The target was the Decoration protein of Salmonella enterica, possibly represented here by a single domain.

Target sequence: MANPNFSPSWPLYKDADGVNVSALPIKAIKYANDGSANAEFDGPYADQYMSAQTVAVFKTEVGGYLFRSQYGELLYMSKTAFEANYTSASGSVANAETADK

Starting 69-residue minibinder: SSWAERFRRLLRRIERVLKKYPENADFFRELIQEIQNAPPNSPRMKKLYKRLALMFKAARIHLAEEAAQ

Here is the predicted structure of the unmutated complex.
Amino acid sequence: MANPNFSPSWPLYKDADGVNVSALPIKAIKYANDGSANAEFDGPYADQYMSAQTVAVFKTEVGGYLFRSQYGELLYMSKTAFEANYTSASGSVANAETADK
Amino acid sequence: SSWAERFRRLLRRIERVLKKYPENADFFRELIQEIQNAPPNSPRMKKLYKRLALMFKAARIHLAEEAAQ
Repeated sequence: MANPNFSPSWPLYKDADGVNVSALPIKAIKYANDGSANAEFDGPYADQYMSAQTVAVFKTEVGGYLFRSQYGELLYMSKTAFEANYTSASGSVANAETADK
Repeated sequence: SSWAERFRRLLRRIERVLKKYPENADFFRELIQEIQNAPPNSPRMKKLYKRLALMFKAARIHLAEEAAQ
């Protein structure tokens, strides 16, 4: 049973420039009347709210990745684009933040 | 180069993309305004710059994919 008050950190990835993001592929999307949505994931991760703007700008789809840096904006790339631009930074699903100076 | 200089260069790159895709201007507007209001070269400006750069990367890649379809 999922604990609604607990969500582990998303898996860490990095791009070719060493920029770290955390990311998960979207398993399902539940849309609200105002055009916003909640993304659902495999595993023990809490649902993620996506604003109507995020949904409209990126045309978010099941199989694509939601990602963010420690500085905050929730973003999206298709599965193909995300996997072409990012590689896993660790084997740990709980490792969240690398401080950037 | 300073964070204020990095912001100015990033903003020019965003403006070039928005000439082709003006409907995406609102996506960037609030964060650009926040950076413009941050103290120049402050830690806040650095953090906001990094957010904007990643937003731009995601948007540019998405738009390139759409153009290729």

The binder lay against the target mainly through its third helix. Binder Leu54 and Ala58 met a hydrophobic surface around target Phe67 and Leu75, while Phe27, from the binder's second helix, touched target Gln53, Val57 and Phe58. Binder Arg51, Lys57 and Glu66 formed salt bridges with target Glu73, Asp15 and Lys59, respectively.

All structures and binding effects were computed, and experiments would be needed to confirm them. Each step applied swaps to the parent, the best binder up to that point.

## Step 1

The variant p.Asp26Phe + p.Leu54Pro + p.Lys57Glu ranked far lower than the parent. Binder Pro54 lost leucine's contacts with target Phe67, Ser69 and Leu75, and proline also tends to distort helices. Binder Glu57 gave up the salt bridge to target Asp15 and the hydrogen bond to Tyr86. The new Phe26 found no steady partner.

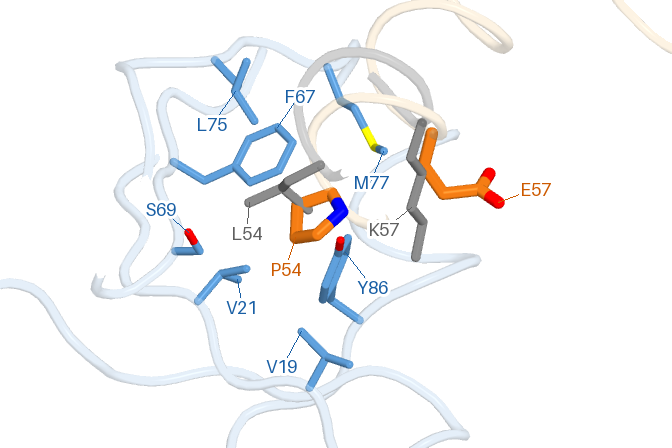
Swaps p.Leu54Pro + p.Lys57Glu near target Phe67, Leu75 and Tyr86, with old side chains gray, new ones orange and target residues blue. Throughout, dashed lines are the polar contacts of just the one model drawn; the discussion ignores those that don't recur across predictions.

## Step 2

With p.Phe27His + p.Lys47Leu + p.Leu54Val, predicted binding was much weaker. The complex could not be modelled reliably. Histidine is more polar than phenylalanine and valine shorter than leucine, so packing on target Phe58 and Leu75 may have suffered.

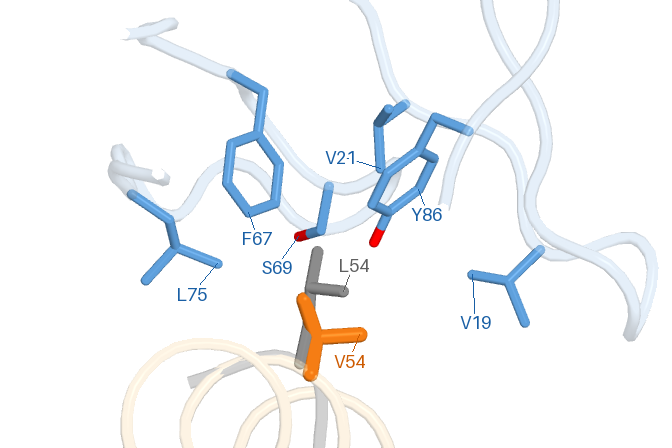
Swap p.Leu54Val near target Val21, Phe67 and Leu75.

## Step 3

The combination p.Phe27Leu + p.Glu65Lys + p.Glu66Ser underperformed badly in silico, leaving the binder's placement uncertain. It removed an aromatic ring and two carboxylates, of which binder Glu65 had hydrogen-bonded to target Ser78 and Glu66 had paired with target Lys59.

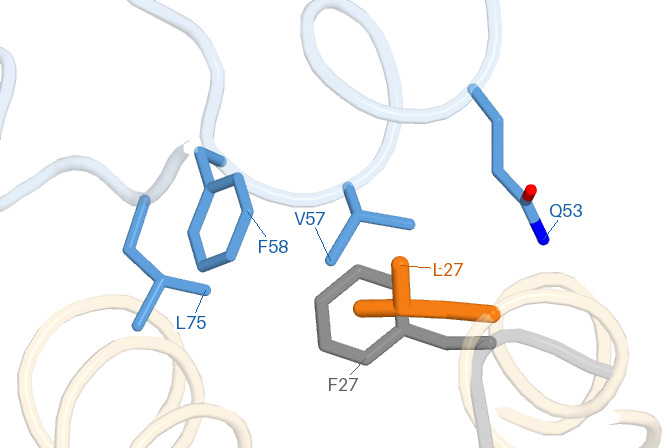
Swap p.Phe27Leu near target Gln53, Val57 and Phe58.

## Step 4

Introducing p.Asp26Glu + p.Arg51Lys + p.Ala58Phe lowered the rank sharply, and no dependable complex emerged. Binder Ala58 had already touched target Phe58, Phe67 and Leu75 with only a methyl group, suggesting little spare room. Lysine at binder position 51 preserved the charge facing target Glu73 but offered fewer hydrogen-bonding options.

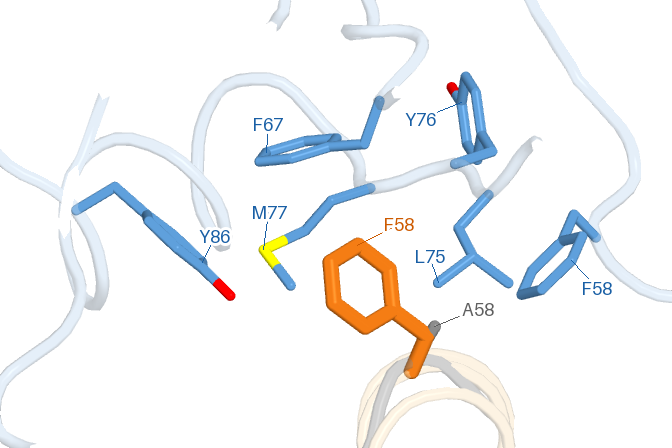
Swap p.Ala58Phe near target Phe58, Phe67 and Leu75.

## Step 5

Predicted binding was far weaker for p.Leu54Asn + p.Glu65Arg + p.Glu66Lys, whose orientation remained unresolved. A polar amide replaced a leucine on the hydrophobic surface, and the charge reversals could have brought repulsion from target Lys59.

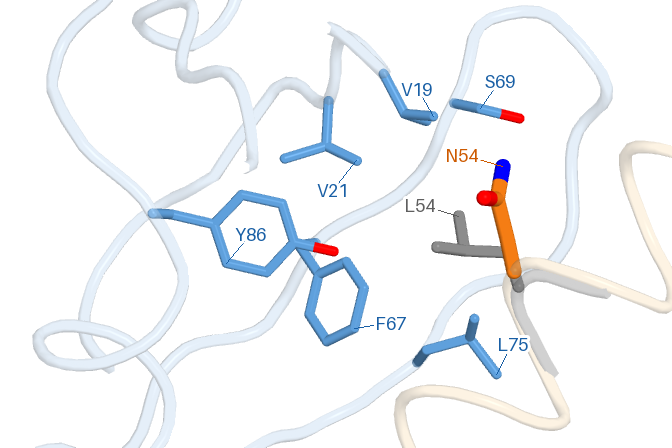
Swap p.Leu54Asn, laid onto the parent's pose, near target Val21, Phe67 and Leu75.

## Step 6

The swaps p.Lys50Ala + p.Glu65Gln + p.Glu66Ala ranked far below the parent, without a trustworthy binding arrangement. Binder Lys50 had rested on target Tyr71, which alanine might not reach. Neutralizing both glutamates also removed the charge partner of target Lys59.

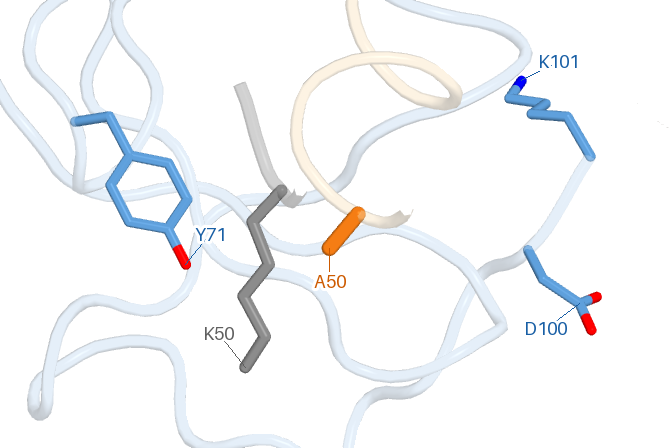
Swap p.Lys50Ala near target Tyr71 and Asp100.

## Step 7

In silico, p.Lys47Tyr + p.Ile61Leu + p.His62Met strongly underperformed. The new side chains still touched target Tyr71, Met77 and Phe58, respectively. However, binder Met62 could not reproduce histidine's hydrogen bond to the target Val57 backbone, and the binder's Glu66 salt bridge disappeared. These polar losses may have outweighed the retained packing.

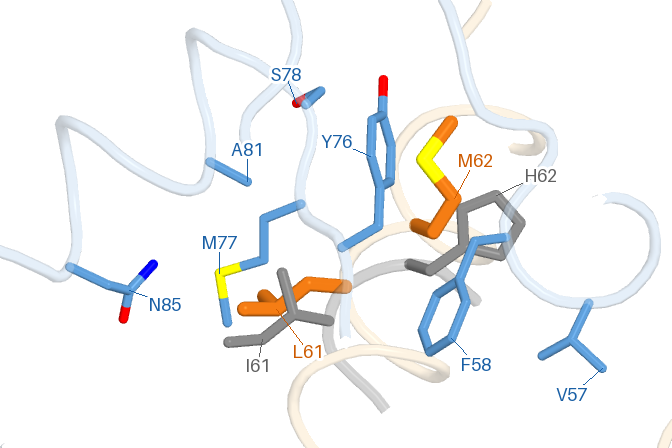
Swaps p.Ile61Leu + p.His62Met near target Val57, Phe58 and Met77.

## Step 8

For p.Asp26Lys + p.Leu54Tyr + p.Ala58Phe, the rank fell steeply and the docking was uncertain. Two aromatic rings were introduced a helical turn apart, both facing target Phe67 and Leu75, and together they may have crowded that surface.

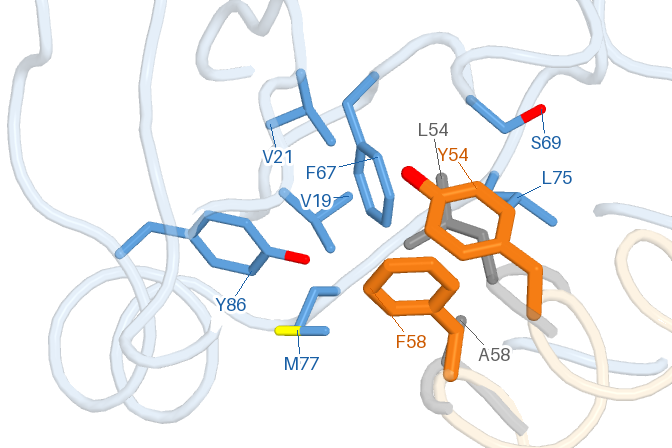
Swaps p.Leu54Tyr + p.Ala58Phe near target Phe67, Leu75 and Met77.

## Step 9

The variant p.Lys46Arg + p.Lys50Phe + p.Met55Arg outperformed the parent in silico. Binder Arg55 kept methionine's contact with target Leu75 and added a salt bridge to Glu73, suiting a site where nonpolar and acidic surfaces meet. Binder Phe50 offered target Tyr71 an aromatic partner, while Arg46 only grazed that ring. Their individual contributions were not separated, and all three swaps were carried forward.

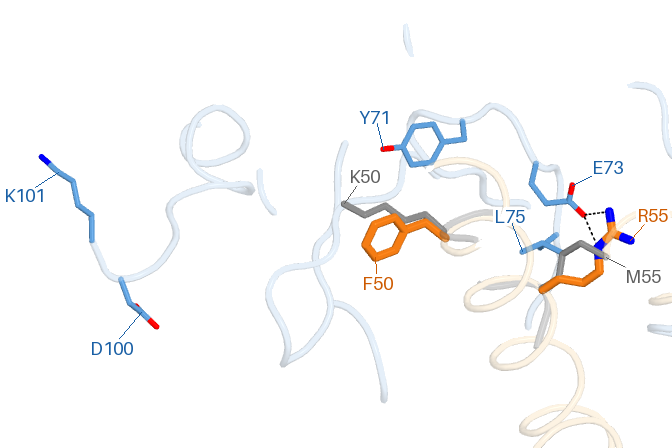
Swaps p.Lys50Phe + p.Met55Arg near target Tyr71, Glu73 and Leu75.

## Step 10

Predicted binding was essentially unchanged by p.Tyr49Leu + p.Phe50Met + p.Ala59Leu, and the parent was retained. Binder Met50 still lay against target Tyr71, suggesting that a ring was not essential there. Binder Leu59 merely brushed target Val57 and Phe58, and position 49 stayed out of steady contact.

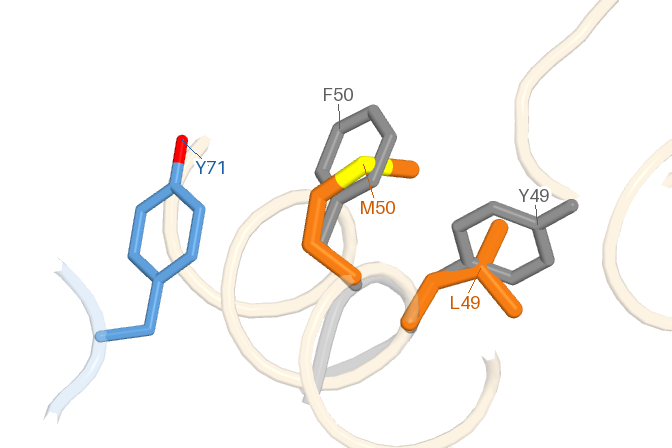
Swaps p.Tyr49Leu + p.Phe50Met with target Tyr71.

## Step 11

With p.Asp26Tyr + p.Phe27Tyr + p.Leu54Gln, the design ranked much lower. Binder Tyr27 preserved phenylalanine's contacts, and Tyr26 added packing on target Gln53 and Val57. Binder Gln54, however, lost target Phe67 and only skimmed Ser69 and Leu75, making the loss of nonpolar packing a plausible cause.

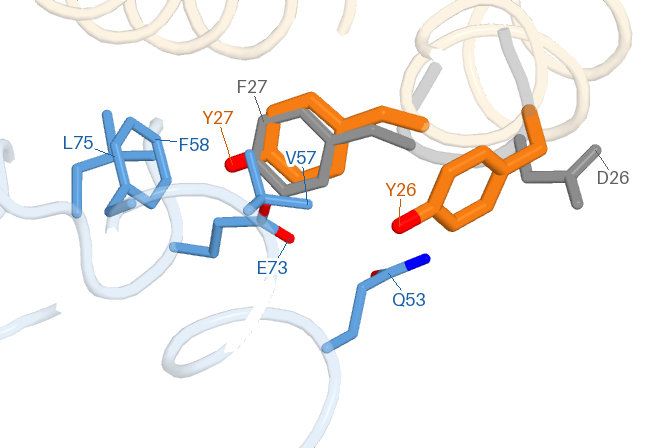
Swaps p.Asp26Tyr + p.Phe27Tyr near target Gln53, Val57 and Phe58.

## Step 12

The set p.Arg51Thr + p.Arg55Lys + p.Ala58Leu gave far weaker predicted binding and no credible placement. Both binder arginines that had paired with target Glu73 were replaced, with only one positive charge preserved, and leucine added bulk at the closely packed position 58.

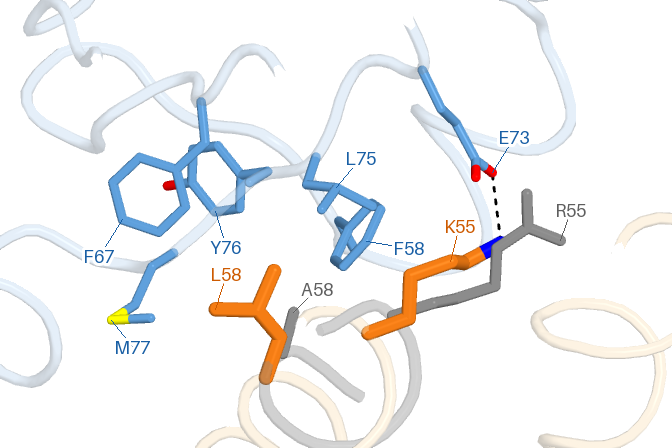
Swaps p.Arg55Lys + p.Ala58Leu near target Phe67, Glu73 and Leu75.

## Step 13

Combining p.Arg55Gln + p.Ala58Asn + p.Glu66Ala produced a variant that greatly underperformed in silico and could not be positioned with confidence. It lacked two charges that had formed salt bridges, to target Glu73 and Lys59, and asparagine was probably too large or too polar for alanine's site.

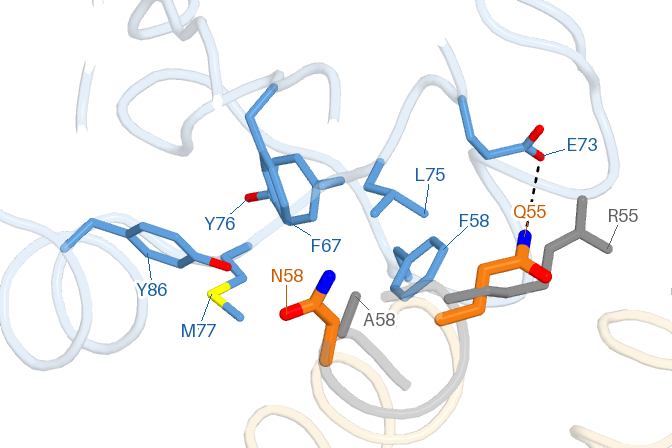
Swaps p.Arg55Gln + p.Ala58Asn near target Phe58, Glu73 and Leu75.

## Step 14

The design carrying p.Leu54Asp + p.Ala58Phe + p.Glu66Asp ranked far lower. Binder Asp54 hydrogen-bonded to target Ser69 but abandoned Phe67 and Leu75, and the shorter Asp66 lost the salt bridge to target Lys59. Binder Phe58 reached target Met77, yet binder Arg55, Lys57 and Glu65 each lost a contact, consistent with a displaced helix.

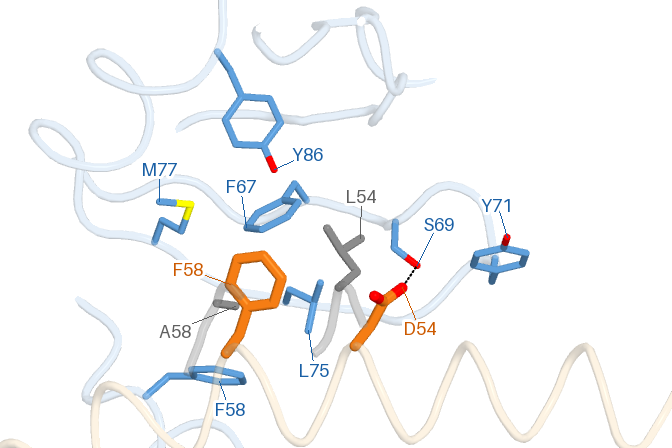
Swaps p.Leu54Asp + p.Ala58Phe near target Phe67, Ser69 and Met77.

## Step 15

After p.Leu54Phe + p.Ala58Arg + p.Glu65Ala, predicted binding was much weaker and the modelled interface was unreliable. Arginine at binder position 58 would have directed a long, charged group toward hydrophobic residues, beside the enlarged position 54. Binder Ala65 had no side-chain acceptor for target Ser78.

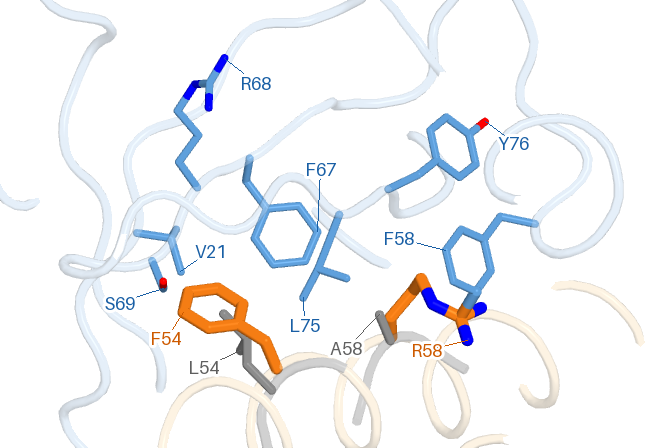
Swaps p.Leu54Phe + p.Ala58Arg near target Phe58, Phe67 and Leu75.

## Step 16

A large drop in rank followed p.Arg55Tyr + p.Lys57Thr + p.Glu65Leu, with no well-defined complex. The replaced residues had made polar contacts with target Glu73, Asp15 and Ser78, respectively, and the uncharged substitutes were unlikely to reproduce them.

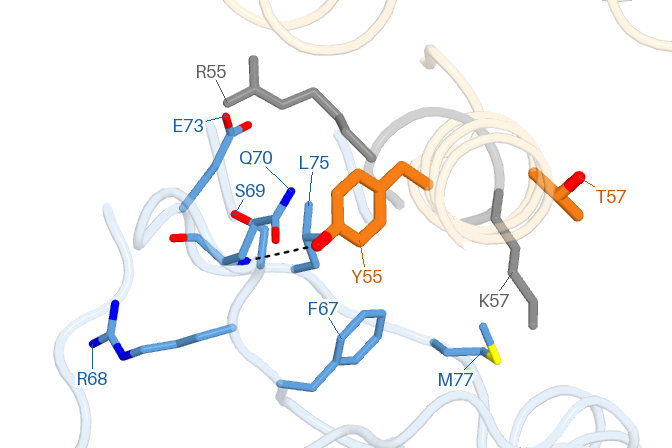
Swaps p.Arg55Tyr + p.Lys57Thr near target Glu73, Leu75 and Met77.

## Step 17

The variant p.Phe27Tyr + p.Phe50Ile + p.Leu54Tyr ranked about level with the parent and was not carried forward. Binder Tyr27 kept the same partners, and Ile50 touched target Tyr71, Ala96 and Glu97. Binder Tyr54 left target Phe67 and Leu75 for Val21 and Ala99, retaining Ser69. Binder Arg51 lost its salt bridge, but Arg6, Arg13 and Arg51 gained hydrogen bonds to the target backbone, perhaps in compensation. Tyrosine was thus tolerated at position 54 in this combination, which kept binder Ala58.

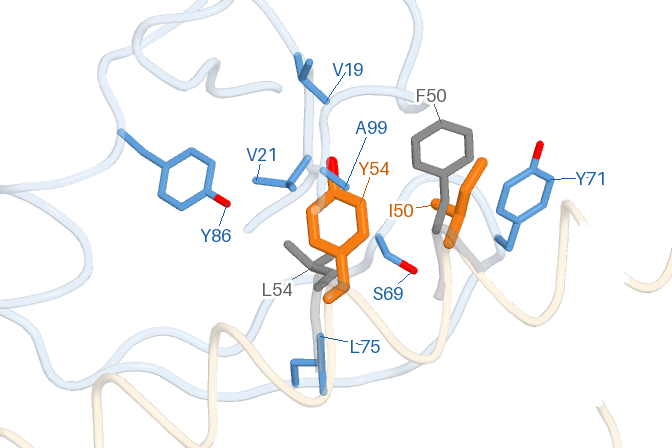
Swaps p.Phe50Ile + p.Leu54Tyr near target Val21, Tyr71 and Ala99.

## Step 18

Predicted binding was stronger with p.Gln36Glu + p.Tyr49Val + p.Ala59Val, which became the new parent. Binder Val59 rested on target Phe58, which alanine had only grazed, and binder Phe50 gained contacts with target Val19 and Ser69. Closer nonpolar packing may have helped. Binder positions 36 and 49 made no steady target contact before or after, so the contacts left their role unexplained.

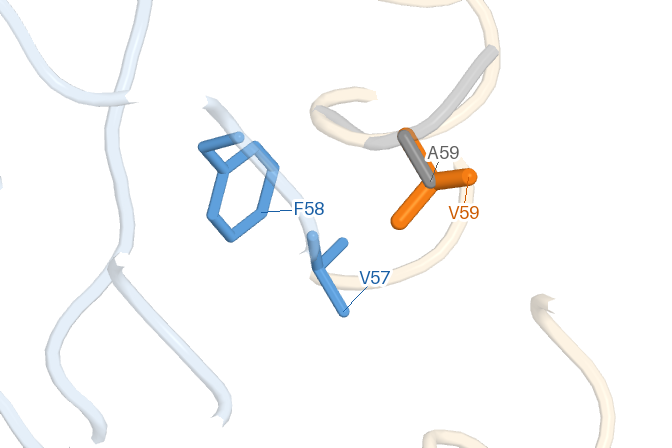
Swap p.Ala59Val near target Val57 and Phe58.

## Step 19

The swaps p.Arg6Asn + p.Phe50Lys + p.Ala58Phe underperformed by a wide margin in silico. Binder Asn6 lost the parent's salt bridge to target Asp100, and Lys50 kept only target Tyr71, giving up Val19, Ser69 and Ala99. Binder Phe58 touched more of the target than alanine had, but neighboring Leu54, Arg55 and Lys57 each lost a packing partner, again suggesting crowding.

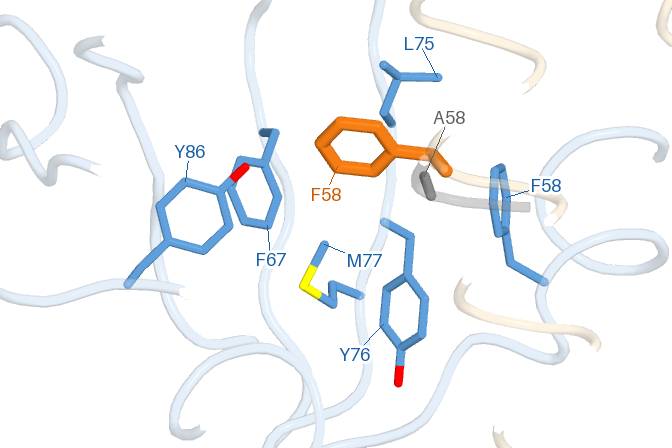
Swap p.Ala58Phe near target Phe58, Phe67, Leu75 and Met77.

## Resulting design and target preferences

The best design came from step 18 and carried p.Gln36Glu + p.Lys46Arg + p.Tyr49Val + p.Lys50Phe + p.Met55Arg + p.Ala59Val. It ranked far higher than the start, with a confidently modelled interface.

Final sequence: SSWAERFRRLLRRIERVLKKYPENADFFRELIQEIENAPPNSPRMRKLVFRLALRFKAVRIHLAEEAAQ

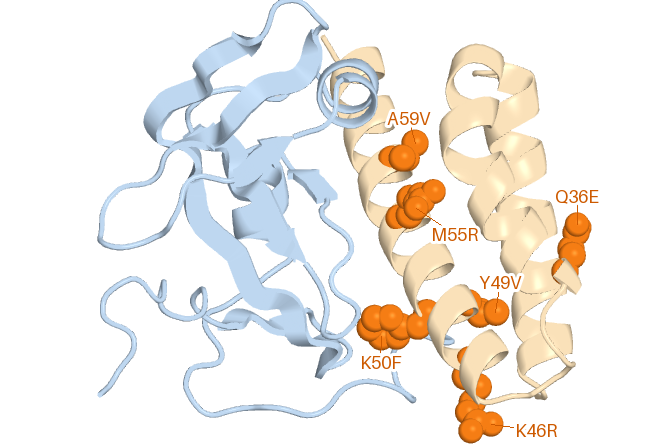
The final complex, with the target pale blue, the binder pale orange and side chains differing from the start as orange spheres.

Because swaps were always combined, preferences at single positions remained inferences. The predictions favored a nonpolar core on the binder's third helix, with leucine at 54 against target Phe67 and Leu75, alanine at 58, and valine at 59 against target Phe58. Binder position 50 suited a sizeable hydrophobic residue beside target Tyr71, and position 27 an aromatic ring beside target Val57 and Phe58. Binder Ile61 covered target Met77.

Around that core, the predictions favored complementary polar groups: binder Arg51 and Arg55 for target Glu73, Lys57 for target Asp15 and Tyr86, and Arg6 for target Asp100. Further along the third helix, they favored binder His62 for the target backbone at Val57, Glu65 for target Ser78, and Glu66 for target Lys59.

The changes to avoid, on these predictions, were enlarging binder Ala58, placing proline or a small or flexible polar residue at 54, and replacing Lys57, Glu65 or Glu66. Every variant containing one of these ranked far lower, even when it gained contacts elsewhere.